Biochemist: The target is SaV-like, with this sequence: MKNEIQIDHPEHYQSDGIEVIDIIDNFNLNFNLGNSIKYILRADKKGNRKQDLQKALWYLNHELLKYNG

The starting antibody Fv, numbered sequentially along its heavy (HC) and light (LC) chains, is: VH: QVQLVQSGAEVKKPGASVKVSCKASGYTFTSHSIHWVRQAPGQGLEWMGYISSRFGRVKYNEKFKGKATMTSDTSASTAYMELSSLRSDDTAVYYCARLADFGFFFLYWGQGTTVTVSS VL: DIVMTQSPSTLSASVGDRVTITCKASQSINKGLAWYQQKPGKAPKLLISDADDLESGVPSRFSGSGSGTEFTLTISSLQPDDFATYFCQQYYGTPWTFGQGTKLEIK

Predicted structure:
């Protein structure tokens, strides 16, 4: 039994990744939602997780401004 | 190290066609789309569209529909752009480019392919 | 199409100068803007993304600012390597469009 083997490896993620522009096109997302997804997916990659989560939240809030202002 | 290497310069007569290649290396070809950007002499840059390497989907800037045809060969890690019915105002440098990881801006560029259309 | 207008078209400056290049969008593009540097015979080089995010390896004398319709690229102390043409690009809406460029020349 190999209980110590991890399969969630950075190289494995990158080799199987889907590009955010494909997500936008497949689901007809607008720019705000596309950028929110971008920063969520980026959060553990650039070494500033809090800043990226704040950016994702910024785009979600900006999208929400279109409703019941 | 992501690298995009384009085919060499082309000189064509009006009415001819040209096919520019862009060979990708240093990453999984199907993980990122290939975009095409042109630059006419002394002019700015124009985004022409992209091909999704993963899905084969093409999105064109409307200005270039009917002029450009974008394809790819995933087994060769190569994207292509064919320009048809060439005119003198198609003379430009044509770049392929790839987006940054998780970005909508061009971090990686080919060296450019000069296409000259003259009679 | 979203039109990106740069000013000035040409800028003459000396080493050590602080320079500012402006890019205006014909409609709000939020922070969906990048800045590129291009030298003759070379492909563009990314400097700044999302209006104010400095790309890794770009000198800290480069900075970007703005949101909505008006954006600036600033070089705080001009170096000899900085003489080039600069382009902004919006990626808020398709077709993605570039400004016409600003040529930064040695005075």

Structural biologist: All structures here are predicted, and the outcomes are computed from them rather than measured.

Biochemist: What does LC D53E do?

Structural biologist: It ranks better and becomes the best design so far. In CDR-L2, the aspartate only grazes target R42 and K55. Glutamate forms salt bridges with both and a hydrogen bond to target Y39. Its extra methylene probably brings the same negative charge within reach of this basic, helical patch.

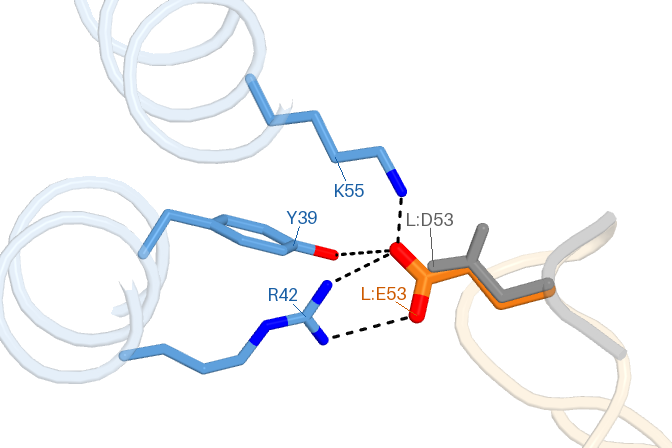
LC D53E beside target Y39, R42 and K55, with the old side chain gray, the new one orange and target residues blue. These views use one predicted model apiece and draw its polar contacts as dashes; the text counts only contacts that most of the models share.

Biochemist: What about adding HC S33T + LC N30I?

Structural biologist: That variant is superior by the score, so both substitutions carry forward. In CDR-H1, threonine keeps serine's backbone and side-chain hydrogen bonds to target E19 and adds packing against target I21. In CDR-L1, isoleucine gives up a hydrogen bond to target N32 but still lies against target F31 and W58. Both plausibly suit their hydrophobic neighbors, though their contributions aren't separated here. HC R54 and F55 also gain contact with target I18.

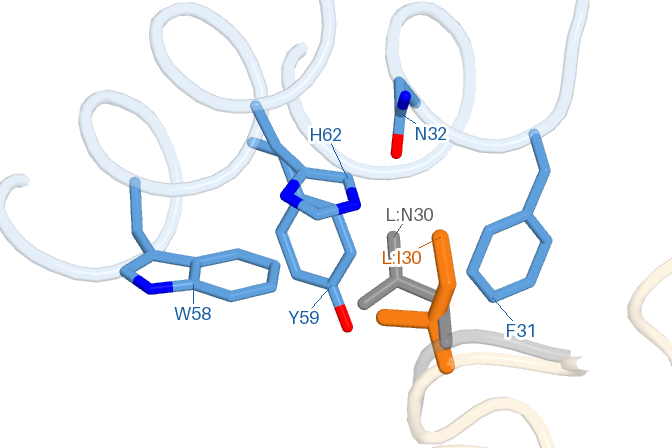
LC N30I with target F31, N32, W58, Y59 and H62.

Biochemist: How does HC S31D + HC G56D fare?

Structural biologist: It ranks about level with the best design so far and isn't kept. HC S31 skims the target loop at G17 and E19. Aspartate packs against that loop and hydrogen-bonds to the G17 backbone, but the nearby negative charge of target D16 may offset the gain. HC position 56, in CDR-H2, makes no lasting contact either way.

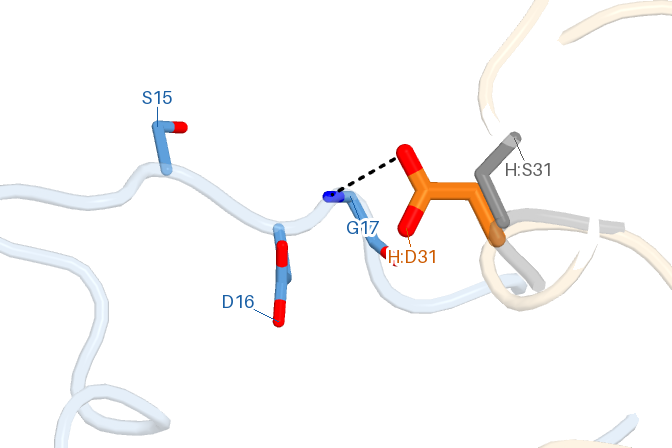
HC S31D with target S15, D16 and G17.

Biochemist: And HC S31D + LC G93S?

Structural biologist: Predicted binding is essentially unchanged, and neither is adopted. The aspartate rests against target G17, and HC H32 gains a hydrogen bond to target E19, without evident benefit. In CDR-L3, neither glycine nor serine steadily engages the target.

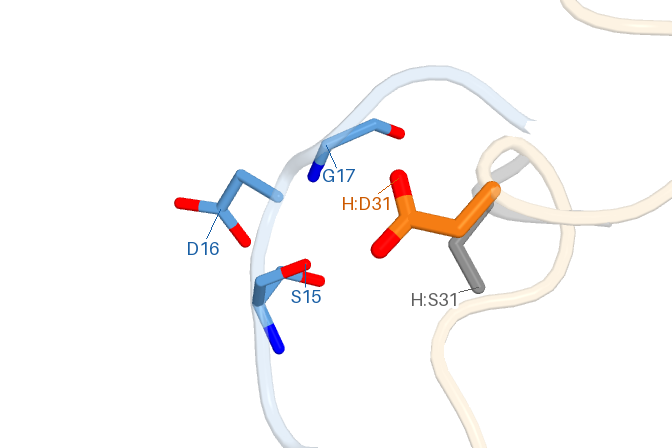
HC S31D near target S15, D16 and G17.

Biochemist: What happens with HC S31D + HC T33S?

Structural biologist: It ranks worse than the best design so far. The aspartate again meets target G17, while serine keeps the hydrogen bonds to target E19 but loses the packing against I21. Since the earlier pairs containing HC S31D are neutral, threonine's missing methyl is the likelier cause.

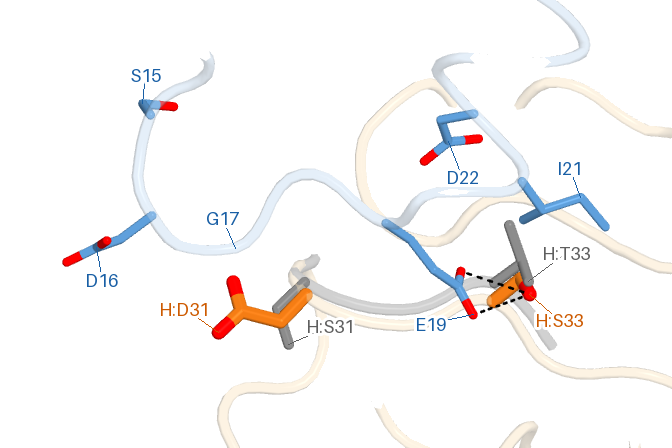
HC S31D + HC T33S with target residues including G17, E19 and I21.

Biochemist: What does HC S31D do alone?

Structural biologist: It leaves the ranking about where it is, so serine stays. Like serine, the aspartate only brushes the target loop. HC H32 gains its hydrogen bond to target E19 while HC R54 loses one to the target D16 backbone, perhaps an even trade.

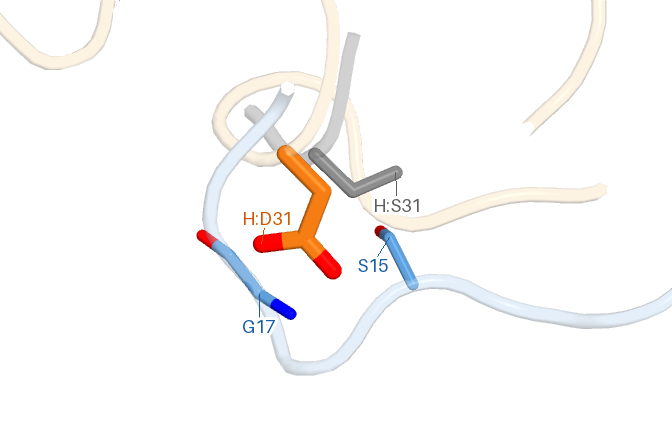
HC S31D beside target S15 and G17.

Biochemist: How about HC H32Y + HC T33S?

Structural biologist: That pair is predicted to impair binding. Tyrosine lies against target E19 as histidine does, while serine again loses contact with target I21. Both variants that restore serine fall behind, which supports a role for the methyl, though tyrosine may contribute.

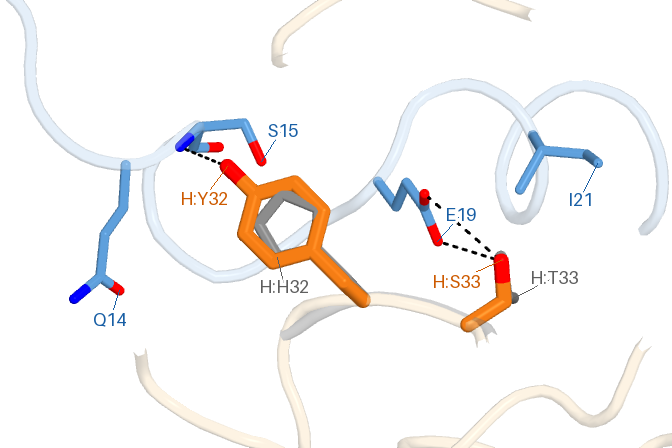
HC H32Y + HC T33S with target Q14, S15, E19 and I21, the old binder overlaid on the new pose.

Biochemist: And HC G56D by itself?

Structural biologist: It is roughly equivalent by the score, so glycine stays. Neither residue keeps up any contact with the target, which probably leaves the added charge with little to attract or repel.

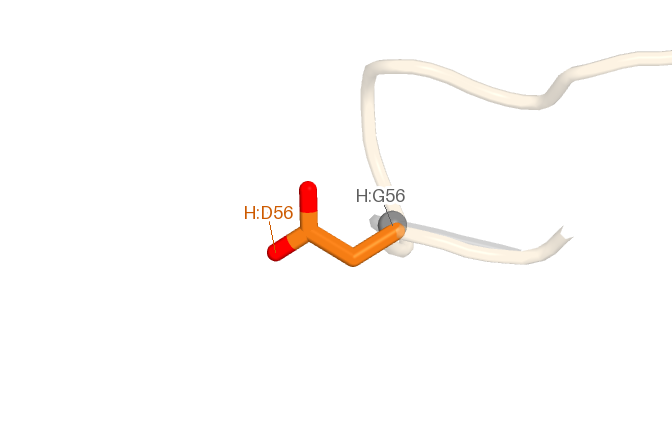
HC G56D, with no target residue near enough to be drawn.

Biochemist: What comes of HC T28V + HC G103R?

Structural biologist: It ranks far worse. Valine loses only threonine's faint contact with target Q14. In CDR-H3, the glycine just reaches target K38, whereas arginine presses against target R42 and K46. Placing a bulky positive side chain among positive residues probably does most of the damage.

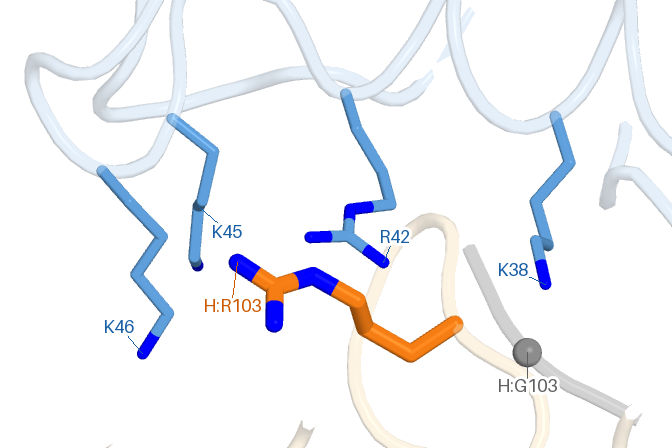
HC G103R with target K38, R42, K45 and K46.

Biochemist: And HC F55R?

Structural biologist: It is inferior by the score. This CDR-H2 phenylalanine lies against target I18 and D22, while arginine makes only glancing contact with D22 and N26. HC S52 also loses its hydrogen bond to target D22. Despite the acid nearby, ring packing seems more useful here than positive charge.

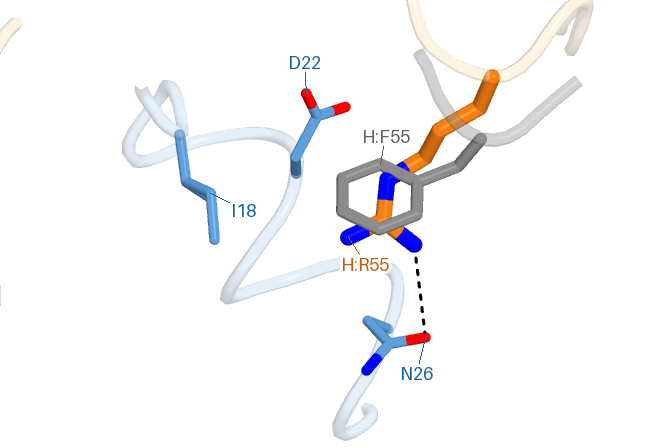
HC F55R with target I18, D22 and N26.

Biochemist: Where does HC S52N + HC F102W land?

Structural biologist: It ranks worse. Asparagine preserves serine's hydrogen bond to target D22. In CDR-H3, tryptophan retains phenylalanine's contacts with target L41, R42 and K45 and adds V20. However, HC T33 loses its packing against target I21, and HC R54 and F55 lose theirs against target I18. Either larger side chain might disturb the neighboring fit.

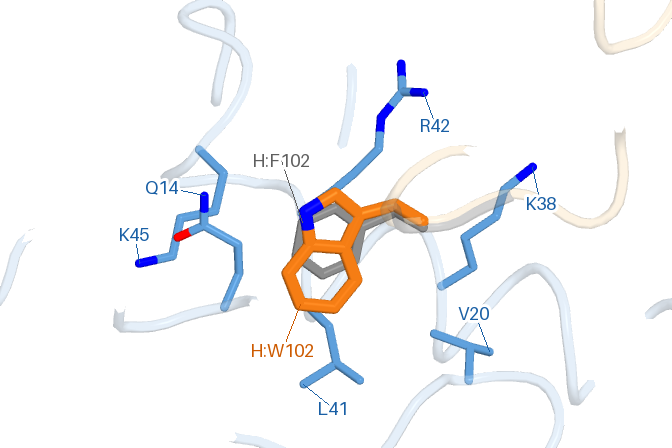
HC F102W with target residues including V20, L41, R42 and K45.

Biochemist: What about HC S52R + LC K31Y?

Structural biologist: That is predicted to impair binding greatly. Arginine replaces serine's hydrogen bond to target D22 with a salt bridge and bonds to the target G17 backbone. Tyrosine meets target W58, where lysine only skirts F31 and Y59. But the binder shifts its pose, and the same packing against target I18 and I21 disappears. HC position 52 may lack room for arginine, although neither substitution is tested alone.

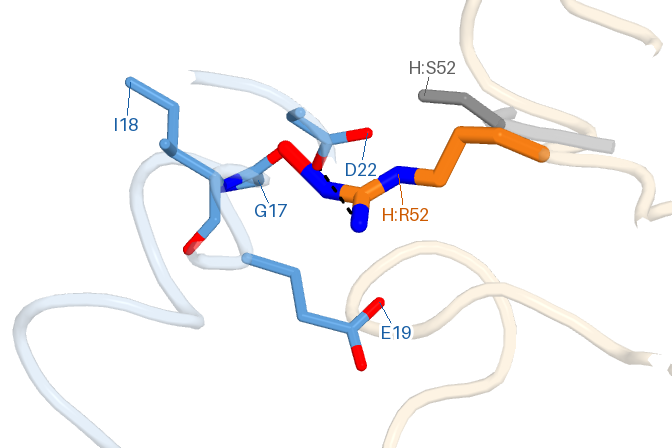
HC S52R with target G17, I18, E19 and D22.

Biochemist: How does HC T28H + LC G32W compare?

Structural biologist: By the score, it is inferior to the best design so far. Histidine loses the light touch on target Q14. Tryptophan packs against target F31 and Y59, where glycine scarcely reaches F31. Meanwhile, target K38 loses its salt bridge to LC D50 and its packing with HC F104, and LC I30 leaves target W58. The large ring may gain its contacts at its neighbors' expense.

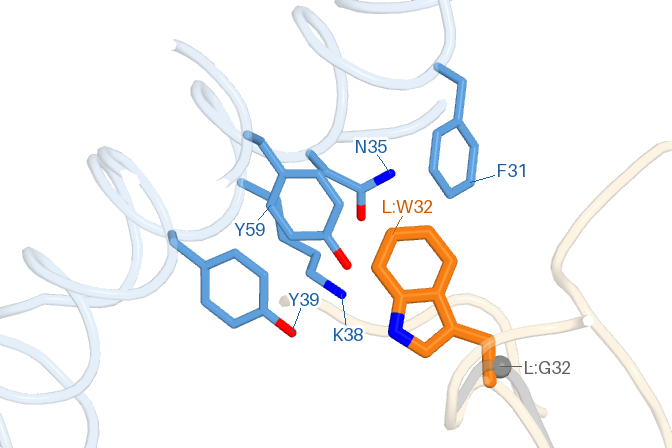
LC G32W with target F31, N35, K38, Y39 and Y59, the old binder overlaid on the new pose.

Biochemist: And HC H35Y?

Structural biologist: It ranks worse. Both side chains sit at the edge of contact with target I21, but with tyrosine, HC T33 and Y50 stop packing there, and HC S52 loses its bond to target D22. The added bulk probably unsettles the surrounding loops.

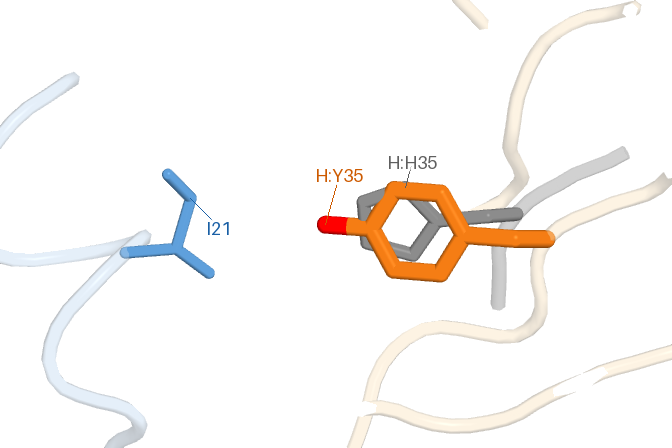
HC H35Y beside target I21.

Biochemist: What does HC S31D + HC F105T do?

Structural biologist: It is predicted to improve binding, and both substitutions are kept. Aspartate settles against target G17, which serine only grazes. Hydrogen bonds form from HC H32 to target E19 and from LC E53 to target Y39, while HC R54 loses contacts with target D16 and I18. Since HC S31D alone is neutral, HC F105T probably matters, by itself or in combination. Neither residue at that CDR-H3 position steadily touches the target, so the contacts don't explain the gain.

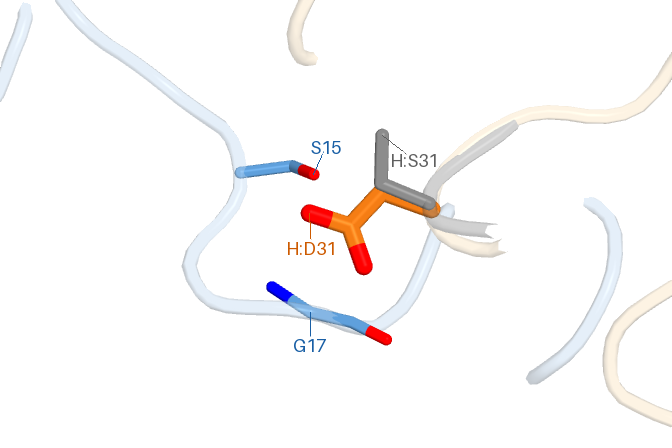
HC S31D with target S15 and G17.

Biochemist: Which design is best overall?

Structural biologist: The one carrying HC S31D + HC S33T + HC F105T + LC N30I + LC D53E. It ranks far better than the start, and its interface is predicted with confidence. Its sequence is: VH: QVQLVQSGAEVKKPGASVKVSCKASGYTFTDHTIHWVRQAPGQGLEWMGYISSRFGRVKYNEKFKGKATMTSDTSASTAYMELSSLRSDDTAVYYCARLADFGFTFLYWGQGTTVTVSS VL: DIVMTQSPSTLSASVGDRVTITCKASQSIIKGLAWYQQKPGKAPKLLISDADELESGVPSRFSGSGSGTEFTLTISSLQPDDFATYFCQQYYGTPWTFGQGTKLEIK

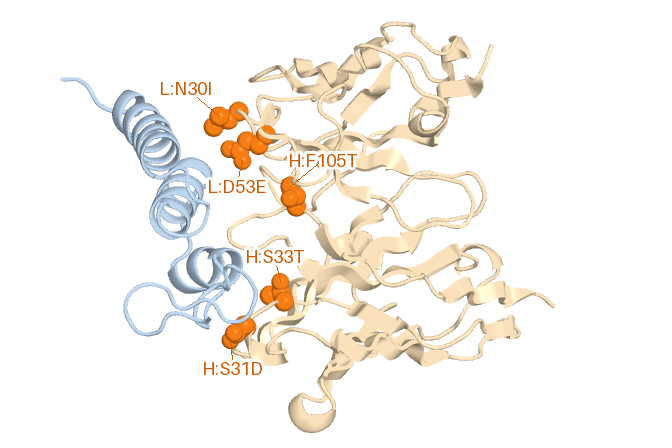
The final complex, with the target pale blue, the binder pale orange and side chains that differ from the start as orange spheres.

Biochemist: So what does this target want from a binder?

Structural biologist: The predictions favor hydrophobic packing bordered by matched charges. Target I21 is surrounded by HC T33, Y50, L99 and F104 and LC W96. Phenylalanine suits HC 55 and 102, while LC I30 and Y92 cover target F31. The target's acidic E19, D22 and D25 take hydrogen bonds from HC H32, T33, Y50 and S52 and salt bridges from HC R57 and K59. Its basic side favors acids: LC D50 for target K38, and the longer glutamate at LC 53 for target R42 and K55.

The predictions also favor threonine at HC 105, at least alongside HC D31. They disfavor arginine at HC 55 and tyrosine at HC 35. Judging from paired substitutions, they prefer threonine over serine at HC 33, small side chains at HC 52 and LC 32, and no bulky positive residue at HC 103.